# Fitting a minibinder to a glyoxalase-family protein

How can a small helical protein grip a surface that is part sheet and part loop? This site offers strands that mix polar, charged and hydrophobic side chains, bordered by loops rich in proline and aromatic rings. A binder must cover the greasy patches while giving any buried polar groups a partner.

The target is a glyoxalase/fosfomycin resistance/dioxygenase domain-containing protein from Rhodobacterales: MFVAYLKFLGHAAEAFAAYAEIFGGKLETSRFSDIPPGAGAPEPPSEQRNWLLHARLQSFDGGVLMGSDAPPQFADPTEPDGHRQSGVSVPVSRPDAAAAGALFDRLAEGGTVTMPFGETFFAKGFGMCRDRFGTHWMVSAAD

The starting binder has 89 residues: GFLEFLKEIRKIVKEIAKDPENAPDKGAIQYNRIHYYIYLEGLEDAAKILKAYIEDFMEAVVEGEYEEMIKVLSKMIEALIKLAEKESQ

This is the structural model for those sequences.
């Protein structure tokens, strides 16, 4: 089983709340405001107090998603701009094309369809989208 | 300061190692606290150290390999402590 670790810039809490509604399961989060700053730790800016240090969604579908809000990438000559979820997609499946299509529609809502959901040579239903939080999904029918 | 913070985290990581079931999640929290401290304070040399360990750390967290996660996290923290001790001189 593979587990994804998702990075966001301030929207992780909203994203994981949506994923918990879509996938179901047990959602555990730790916000910056939930943890005492400790010795010498700087106080986060007010707009970042609700940013997530860590999130774990153990879905009823058997999957695990983890993630956090990450600050901007530090400068690096080989990675000058950084990225937040570039080149990686989270694969999810459902037992049939109707169920996979319904899941696809929920994930794609407010986002961008990058491959329309439909039959392919390898699946009775397959589609790809970037959701409204920036996460890339590949949704397939298992049958 | 940063050195005192890192020493506190080092103690927390030793306690995390005693709880294998929750260790990957708890380790991710501590890594992200260190990352955020470095970011908020603009600690560029510390950021380079953090970046050198991120891939091995995240792989261990994702796969639930708590012993490897603890090993990588501990190595990173010790490197950061050495940096912080040098800069305090």
């Amino acid at each position: 089983m593979f587990v994804a670790y998702l990075k966001f810039l301030g929207h992780a809490a909203e994203a994981f709340a949506a994923y918990a509604e879509i996938f179901g399961g047990k959602l555990e989060t730790s916000r910056f405001s939930d943890i005492p700053p400790g010795a010498g730790a700087p106080e986060p800016p007010s707009e970042q107090r609700n940013w997530l240090l860590h999130a774990r969604l153990q879905s009823f579908d058997g999957g695990v998603l983890m993630g956090s809000d990450a600050p901007p990438q530090f400068a690096d000559p080989t990675e000058p701009d950084g990225h937040r979820q570039s080149g990686v997609s989270v694969p999810v499946s459902r037992p049939d094309a109707a169920a996979a299509g319904a899941l696809f529609d929920r994930l794609a809502e407010g986002g961008t369809v990058t491959m329309p959901f439909g039959e392919t040579f390898f699946a009775k239903g397959f589609g790809m989208c970037r959701d409204r939080f920036g996460t890339h999904w590949m949704v397939s029918a298992a049958d | 300061g940063f050195l005192e913070f890192l020493k506190e985290i080092r103690k927390i990581v030793k306690e995390i190692a005693k709880d294998p079931e929750n260790a990957p999640d708890k380790g991710a929290i501590q890594y992200n606290r260190i990352h955020y401290y470095i970011y908020l304070e603009g600690l560029e040399d510390a950021a380079k150290i953090l970046k050198a360990y991120i891939e091995d750390f995240m792989e261990a967290v994702v796969e639930g390999e708590y012993e490897e996660m603890i090993k990588v996290l501990s190595k990173m923290i010790e490197a950061l402590i050495k940096l912080a001790e040098k800069e305090s001189q």

All structures and binding effects here are computed, not measured. Each step makes one or more substitutions in the binder and is compared with the current lead, the best design up to that point.

1. The binder's Phe5 rests on target Ala41, and its Tyr39 on target Pro71, Pro72 and Phe74. Would asparagine in place of Phe5, with arginine in place of Tyr39, be expected to raise or lower binding? Lower it, most likely. No reliable bound structure emerges. Losing ring contacts with the loops may be the cause, though neither substitution can be singled out.

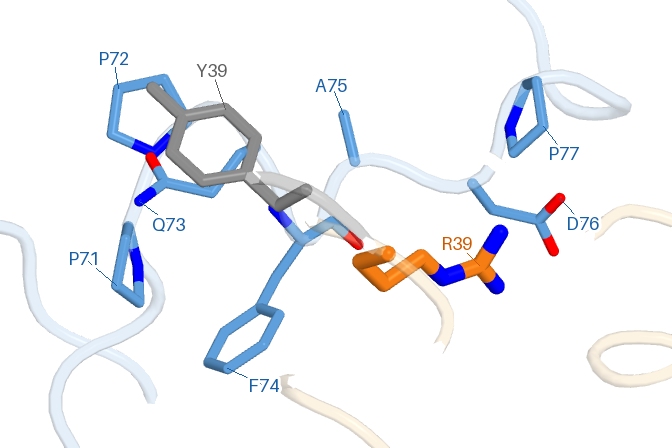
Arginine (orange) in place of Tyr39 (gray), with target residues Pro71 through Pro77 in blue. The close-ups each come from a single predicted structure, whose polar contacts are dashed; only those that persist from model to model count as bonds in the text.

2. Would a variant with only leucine in place of Tyr39, the ring lying on that same target loop, be preferred? No, the current lead is predicted to bind better. The variant's placement is uncertain, and hydrophobicity alone seems unable to replace the broad tyrosine ring.

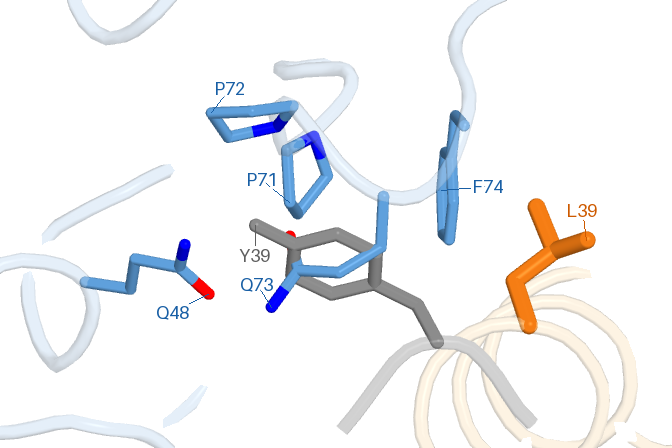
Leucine in place of Tyr39, with target Gln48 and Pro71 through Phe74.

3. Binder Asp25, on helix 2, hydrogen-bonds to His54 and forms a salt bridge with Arg56 in the target's sheet. Does glutamate in place of Asp25, with phenylalanine in place of the loop-facing Tyr39, improve complementarity? No, predicted binding is about the same, and the lead stays. Glutamate keeps both bonds and reaches target Met66, while phenylalanine retains only target Pro71. A gain and a loss may be cancelling.

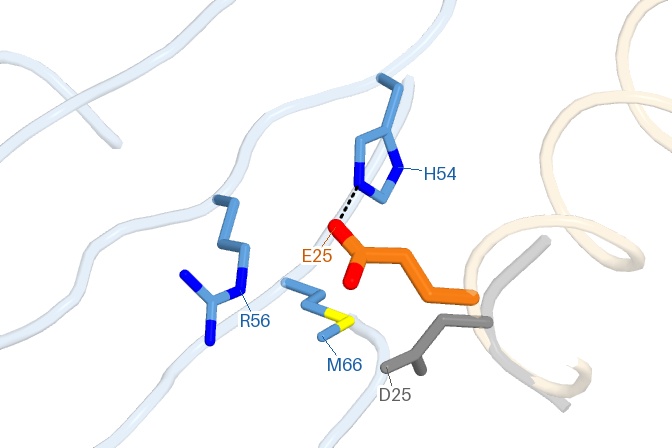
Glutamate in place of Asp25, with the old binder laid onto the new pose beside target His54, Arg56 and Met66.

4. Binder Tyr37 hydrogen-bonds to the backbone of target Gly40 and leans on the adjoining Ala41 and Pro42. Is binding impaired or enhanced by leucine in place of Tyr37? Impaired, the prediction says. There is no dependable complex to inspect, but leucine lacks the hydroxyl and ring that probably hold this loop.

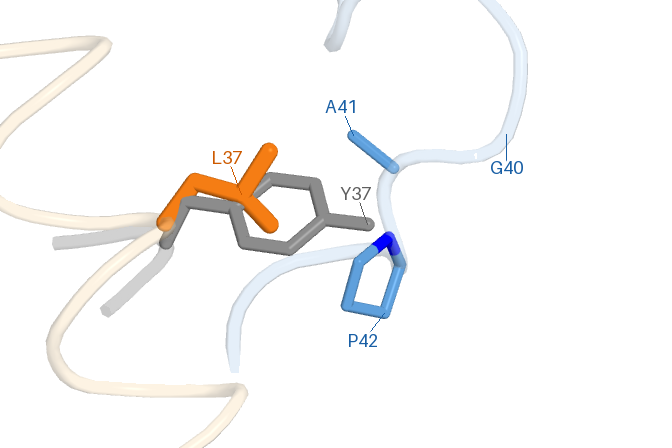
Leucine in place of Tyr37, with target Gly40, Ala41 and Pro42.

5. Binder Ile38 touches target Phe74. What is the predicted consequence of methionine in place of Ile38? Probably no change in engagement, so isoleucine stays. Methionine meets the same ring, suggesting that either hydrophobic shape serves.

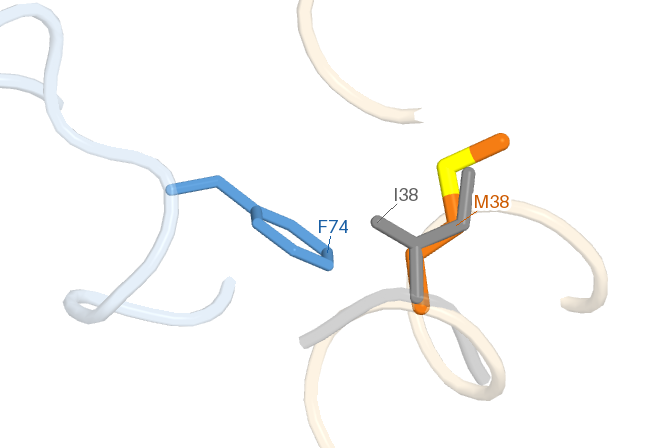
Methionine in place of Ile38, with target Phe74.

6. Binder His35 sits against target Pro71 and Phe74. Would valine in place of His35 be expected to raise or lower binding? Most likely neither, and the lead is unchanged. Valine touches both residues too, so these contacts apparently do not require histidine's ring.

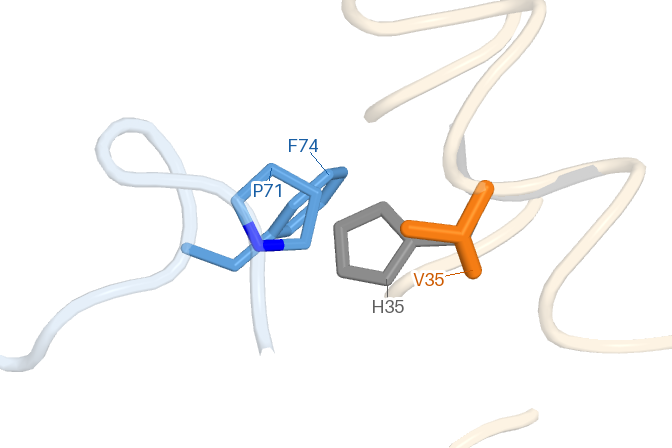
Valine in place of His35, with target Pro71 and Phe74.

7. Binder Asn32 hydrogen-bonds to the target's Tyr5 and Leu53 backbone, while binder Val62 touches target Val3. Would tyrosine in place of both Asn32 and Val62 be preferred? No, the current lead is expected to bind better. The variant cannot be placed with confidence. A bulky ring may crowd asparagine's polar niche, although either substitution could be responsible.

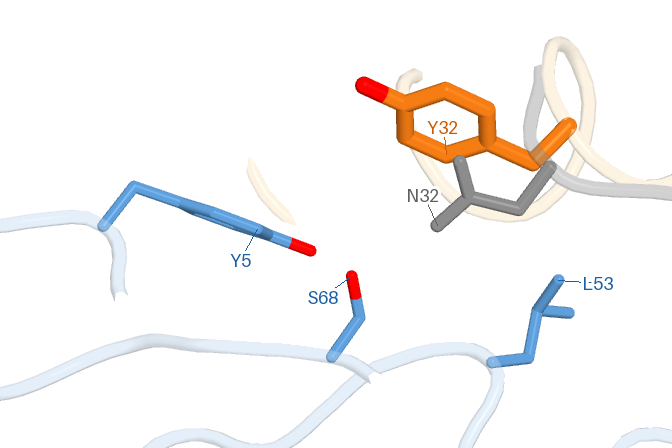
Tyrosine in place of Asn32, with target Tyr5, Leu53 and Ser68.

8. On the binder's helix 3, Ile54 only grazes target Lys7, and Glu55 has no lasting target contact. Does serine in place of Ile54, with arginine in place of Glu55, improve the match? Yes, predicted binding improves, and this variant becomes the current lead. Neither new residue holds a target contact. Binder Asp25 no longer lies near the like-charged target Glu28, but the contacts do not clearly explain the gain.

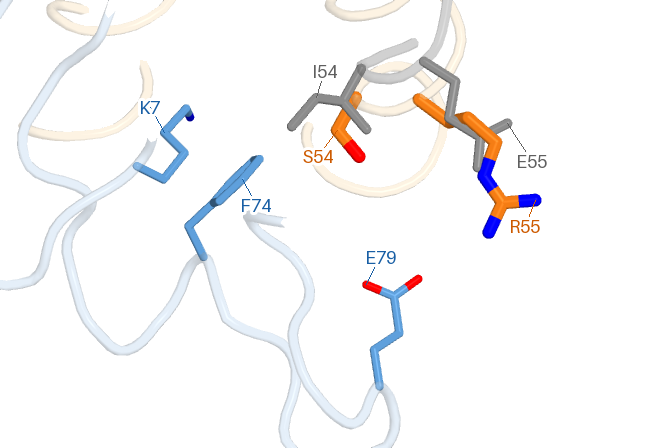
Serine in place of Ile54 and arginine in place of Glu55, with target Lys7, Phe74 and Glu79.

9. Binder Leu40 now nestles among target Phe32, Pro42, Pro44 and Pro45. Is binding impaired or enhanced by isoleucine in place of Leu40? It is computed to be impaired. Isoleucine keeps only target Pro42, and binder Tyr36 loses target Trp51 and Pro71. Branching nearer the backbone seems to fit this spot less well.

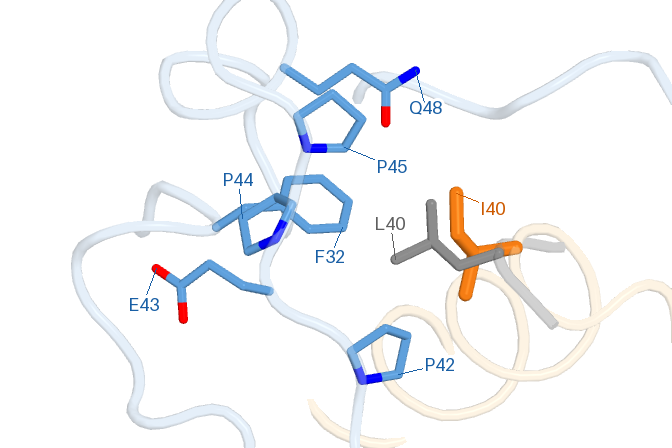
Isoleucine in place of Leu40, with target Phe32, Pro42 through Pro45, and Gln48.

10. In the current lead, Ile29 touches target His54, while Tyr39 hydrogen-bonds to target Gln48 and lies along target Pro71 through Gln73. What follows from alanine in place of Ile29 and tryptophan in place of Tyr39? Far weaker predicted engagement, with no trustworthy bound arrangement. Alanine may leave a gap and tryptophan may be too large, but their effects cannot be separated.

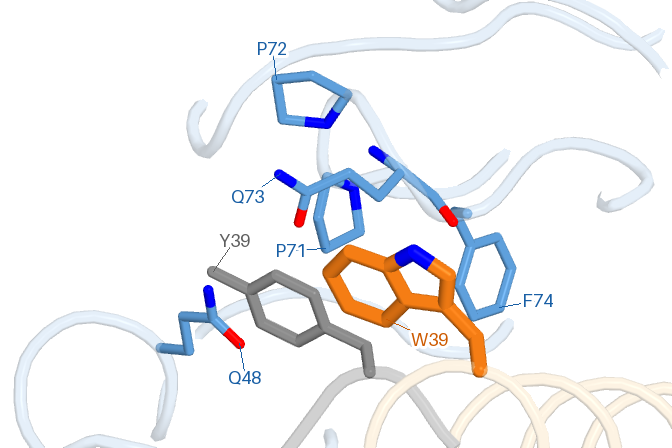
Tryptophan in place of Tyr39, with target Gln48 and Pro71 through Phe74.

11. Binder Asp25 still pairs with target His54 and Arg56. Would glutamate in place of Asp25, on its own, be expected to raise or lower binding? Raise it greatly, and the substitution is carried forward. The extra methylene plausibly lets it touch target Met66 while keeping both polar bonds. This suggests that phenylalanine masked a benefit in step 3, although that binder also differs at positions 54 and 55.

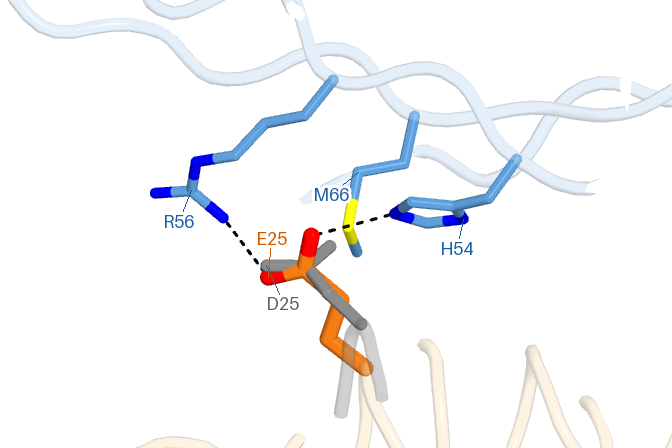
Glutamate in place of Asp25, with target His54, Arg56 and Met66.

12. Binder Gln30 has no regular target partner, while binder Leu40 covers target Pro42 and Pro45. Would isoleucine in place of Gln30, with alanine in place of Leu40, be preferred? No, the current lead is predicted to bind far better. No convincing complex results. Alanine is probably too short to cover the prolines, though the other substitution may contribute.

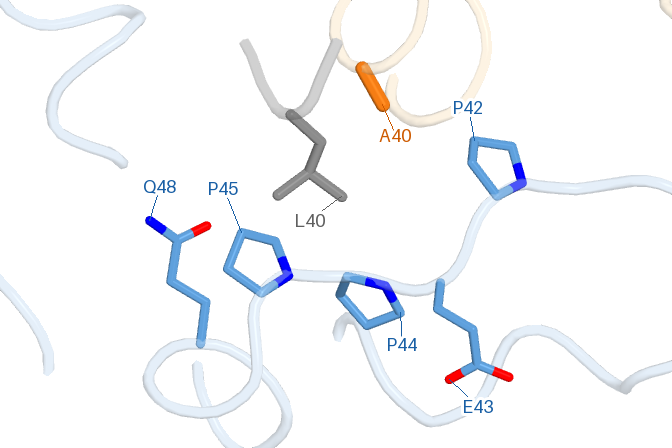
Alanine in place of Leu40, with target Pro42 through Pro45 and Gln48.

13. Binder Leu40 rests on those same prolines, and binder Val62 brushes target Val3 and Tyr5. Does isoleucine in place of Leu40, with alanine in place of Val62, improve complementarity? No, modelled binding worsens. Isoleucine keeps both prolines here and alanine skims target Phe2 and Val3, but the binder's Lys51 and Met58 lose target Phe74 and Tyr5, respectively. The result agrees with step 9 without isolating either substitution.

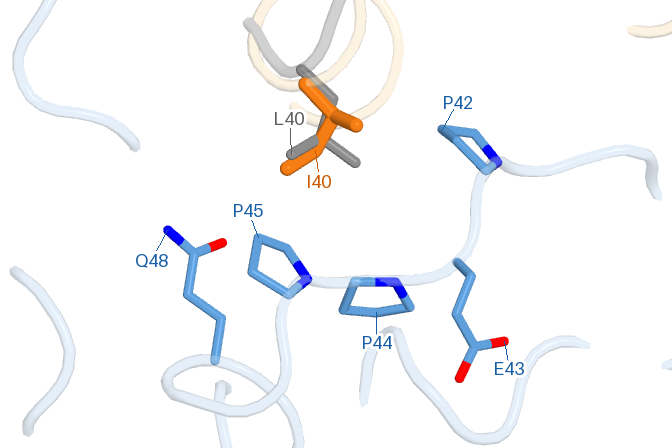
Isoleucine in place of Leu40, with target Pro42 through Pro45 and Gln48.

14. Binder Arg33 lies against target Ile35 and Leu53. Is binding impaired or enhanced by alanine in place of Arg33? Severely impaired, by prediction, and the binder's position becomes uncertain. This arginine has no salt bridge to the target, so its long carbon stem may supply packing that alanine cannot.

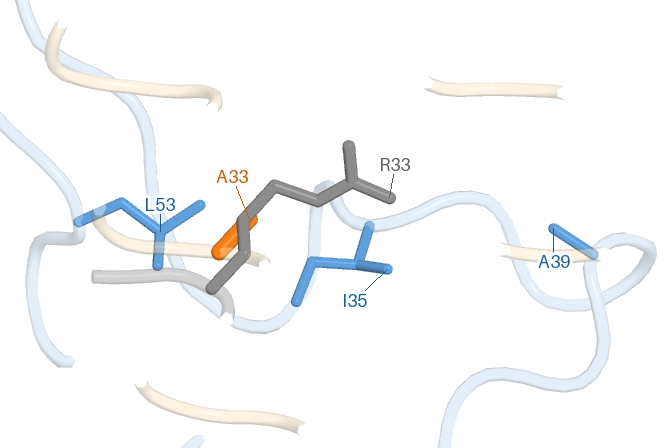
Alanine in place of Arg33, with target Ile35, Ala39 and Leu53.

15. In the current lead, His35 touches only target Pro71. What is the predicted consequence of glutamine in place of His35? Probably stronger engagement, making this the current lead. Glutamine reaches target Pro71 and Phe74, binder Tyr39 settles against target Gln48, and binder Lys51 hydrogen-bonds to the backbone of target Gln73. A flexible side chain may follow this loop more closely.

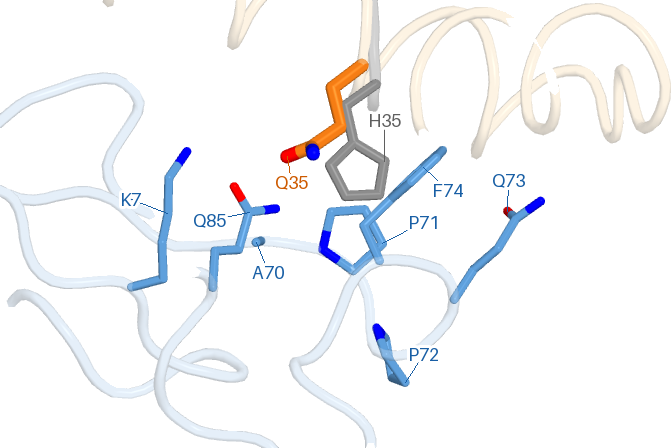
Glutamine in place of His35, with target Lys7, Ala70 through Phe74, and Gln85.

16. Binder Ile38 contacts target Phe74, and binder Val62 lightly meets target Val3 and Tyr5. Would threonine in place of Ile38, with leucine in place of Val62, be expected to raise or lower binding? Likely neither, so the pair is not kept. Threonine only grazes target Gln73 and Phe74, while leucine lies against target Ala4 and Tyr5. The effects may offset, or both may be small.

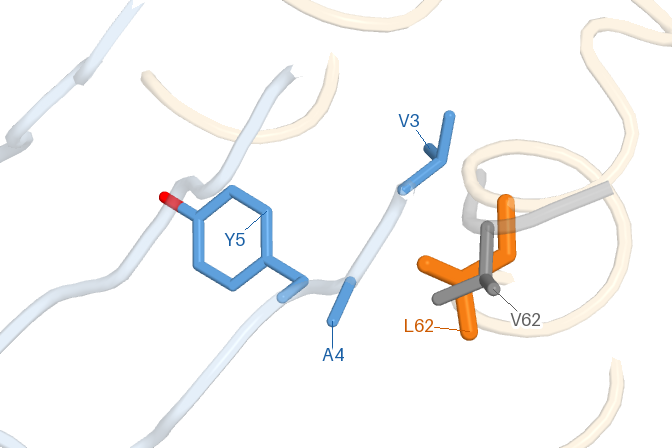
Leucine in place of Val62, with target Val3, Ala4 and Tyr5.

17. Binder Gln35 spans target Pro71 and Phe74. Would methionine in place of Gln35 be preferred? No, neither is predicted to bind better, and glutamine stays. Methionine keeps both contacts and adds target Ala70, but the contacts that binder Tyr39 and Lys51 gain in step 15 disappear. Reach and flexibility may matter more here than the amide.

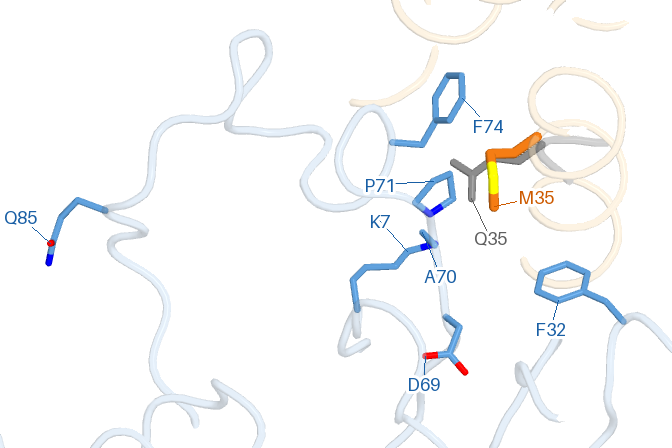
Methionine in place of Gln35, with target residues including Ala70, Pro71 and Phe74.

The best design overall comes from step 15 and carries Glu25, Gln35, Ser54 and Arg55. Its interface is modelled with confidence, and it is predicted to bind far better than the start.

Its sequence is: GFLEFLKEIRKIVKEIAKDPENAPEKGAIQYNRIQYYIYLEGLEDAAKILKAYSRDFMEAVVEGEYEEMIKVLSKMIEALIKLAEKESQ

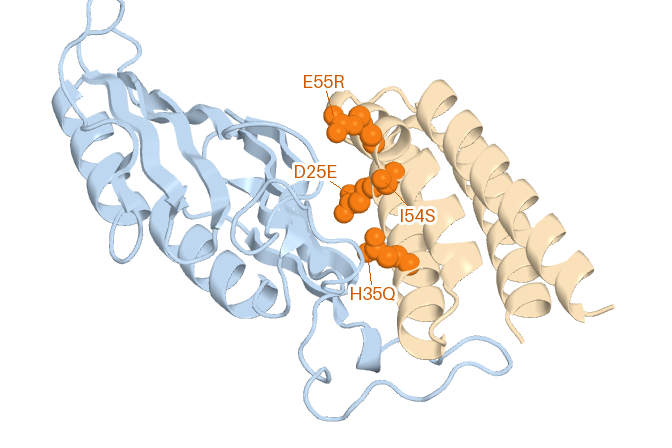
The final complex, with the target pale blue, the binder pale orange and side chains that differ from the start as orange spheres.

What does this target want from a binder? The predictions favor an interface carried mainly by the binder's helix 2. Over the sheet, they favor a long acidic side chain at position 25 to meet target His54, Arg56 and Met66. They also favor keeping the long Arg33 and, on evidence from paired substitutions only, the hydrophobic Ile29 and the compact Asn32, which in the final model hydrogen-bonds to target Tyr5, Lys7, Ser68 and the Leu53 backbone.

Against the loops, the predictions favor tyrosines at binder positions 37 and 39, leucine at 40, and glutamine or methionine at 35. Binder Tyr36 also sits firmly in the interface but is never varied. Positions 38 and 62 appear to accept modest changes, and Ser54 with Arg55 is favored as a pair for unclear reasons. The changes to avoid are trading Tyr37 or Tyr39 for leucine, cutting Arg33 back to alanine, putting isoleucine at 40 and, less certainly, shortening Leu40 or enlarging Asn32 or Tyr39.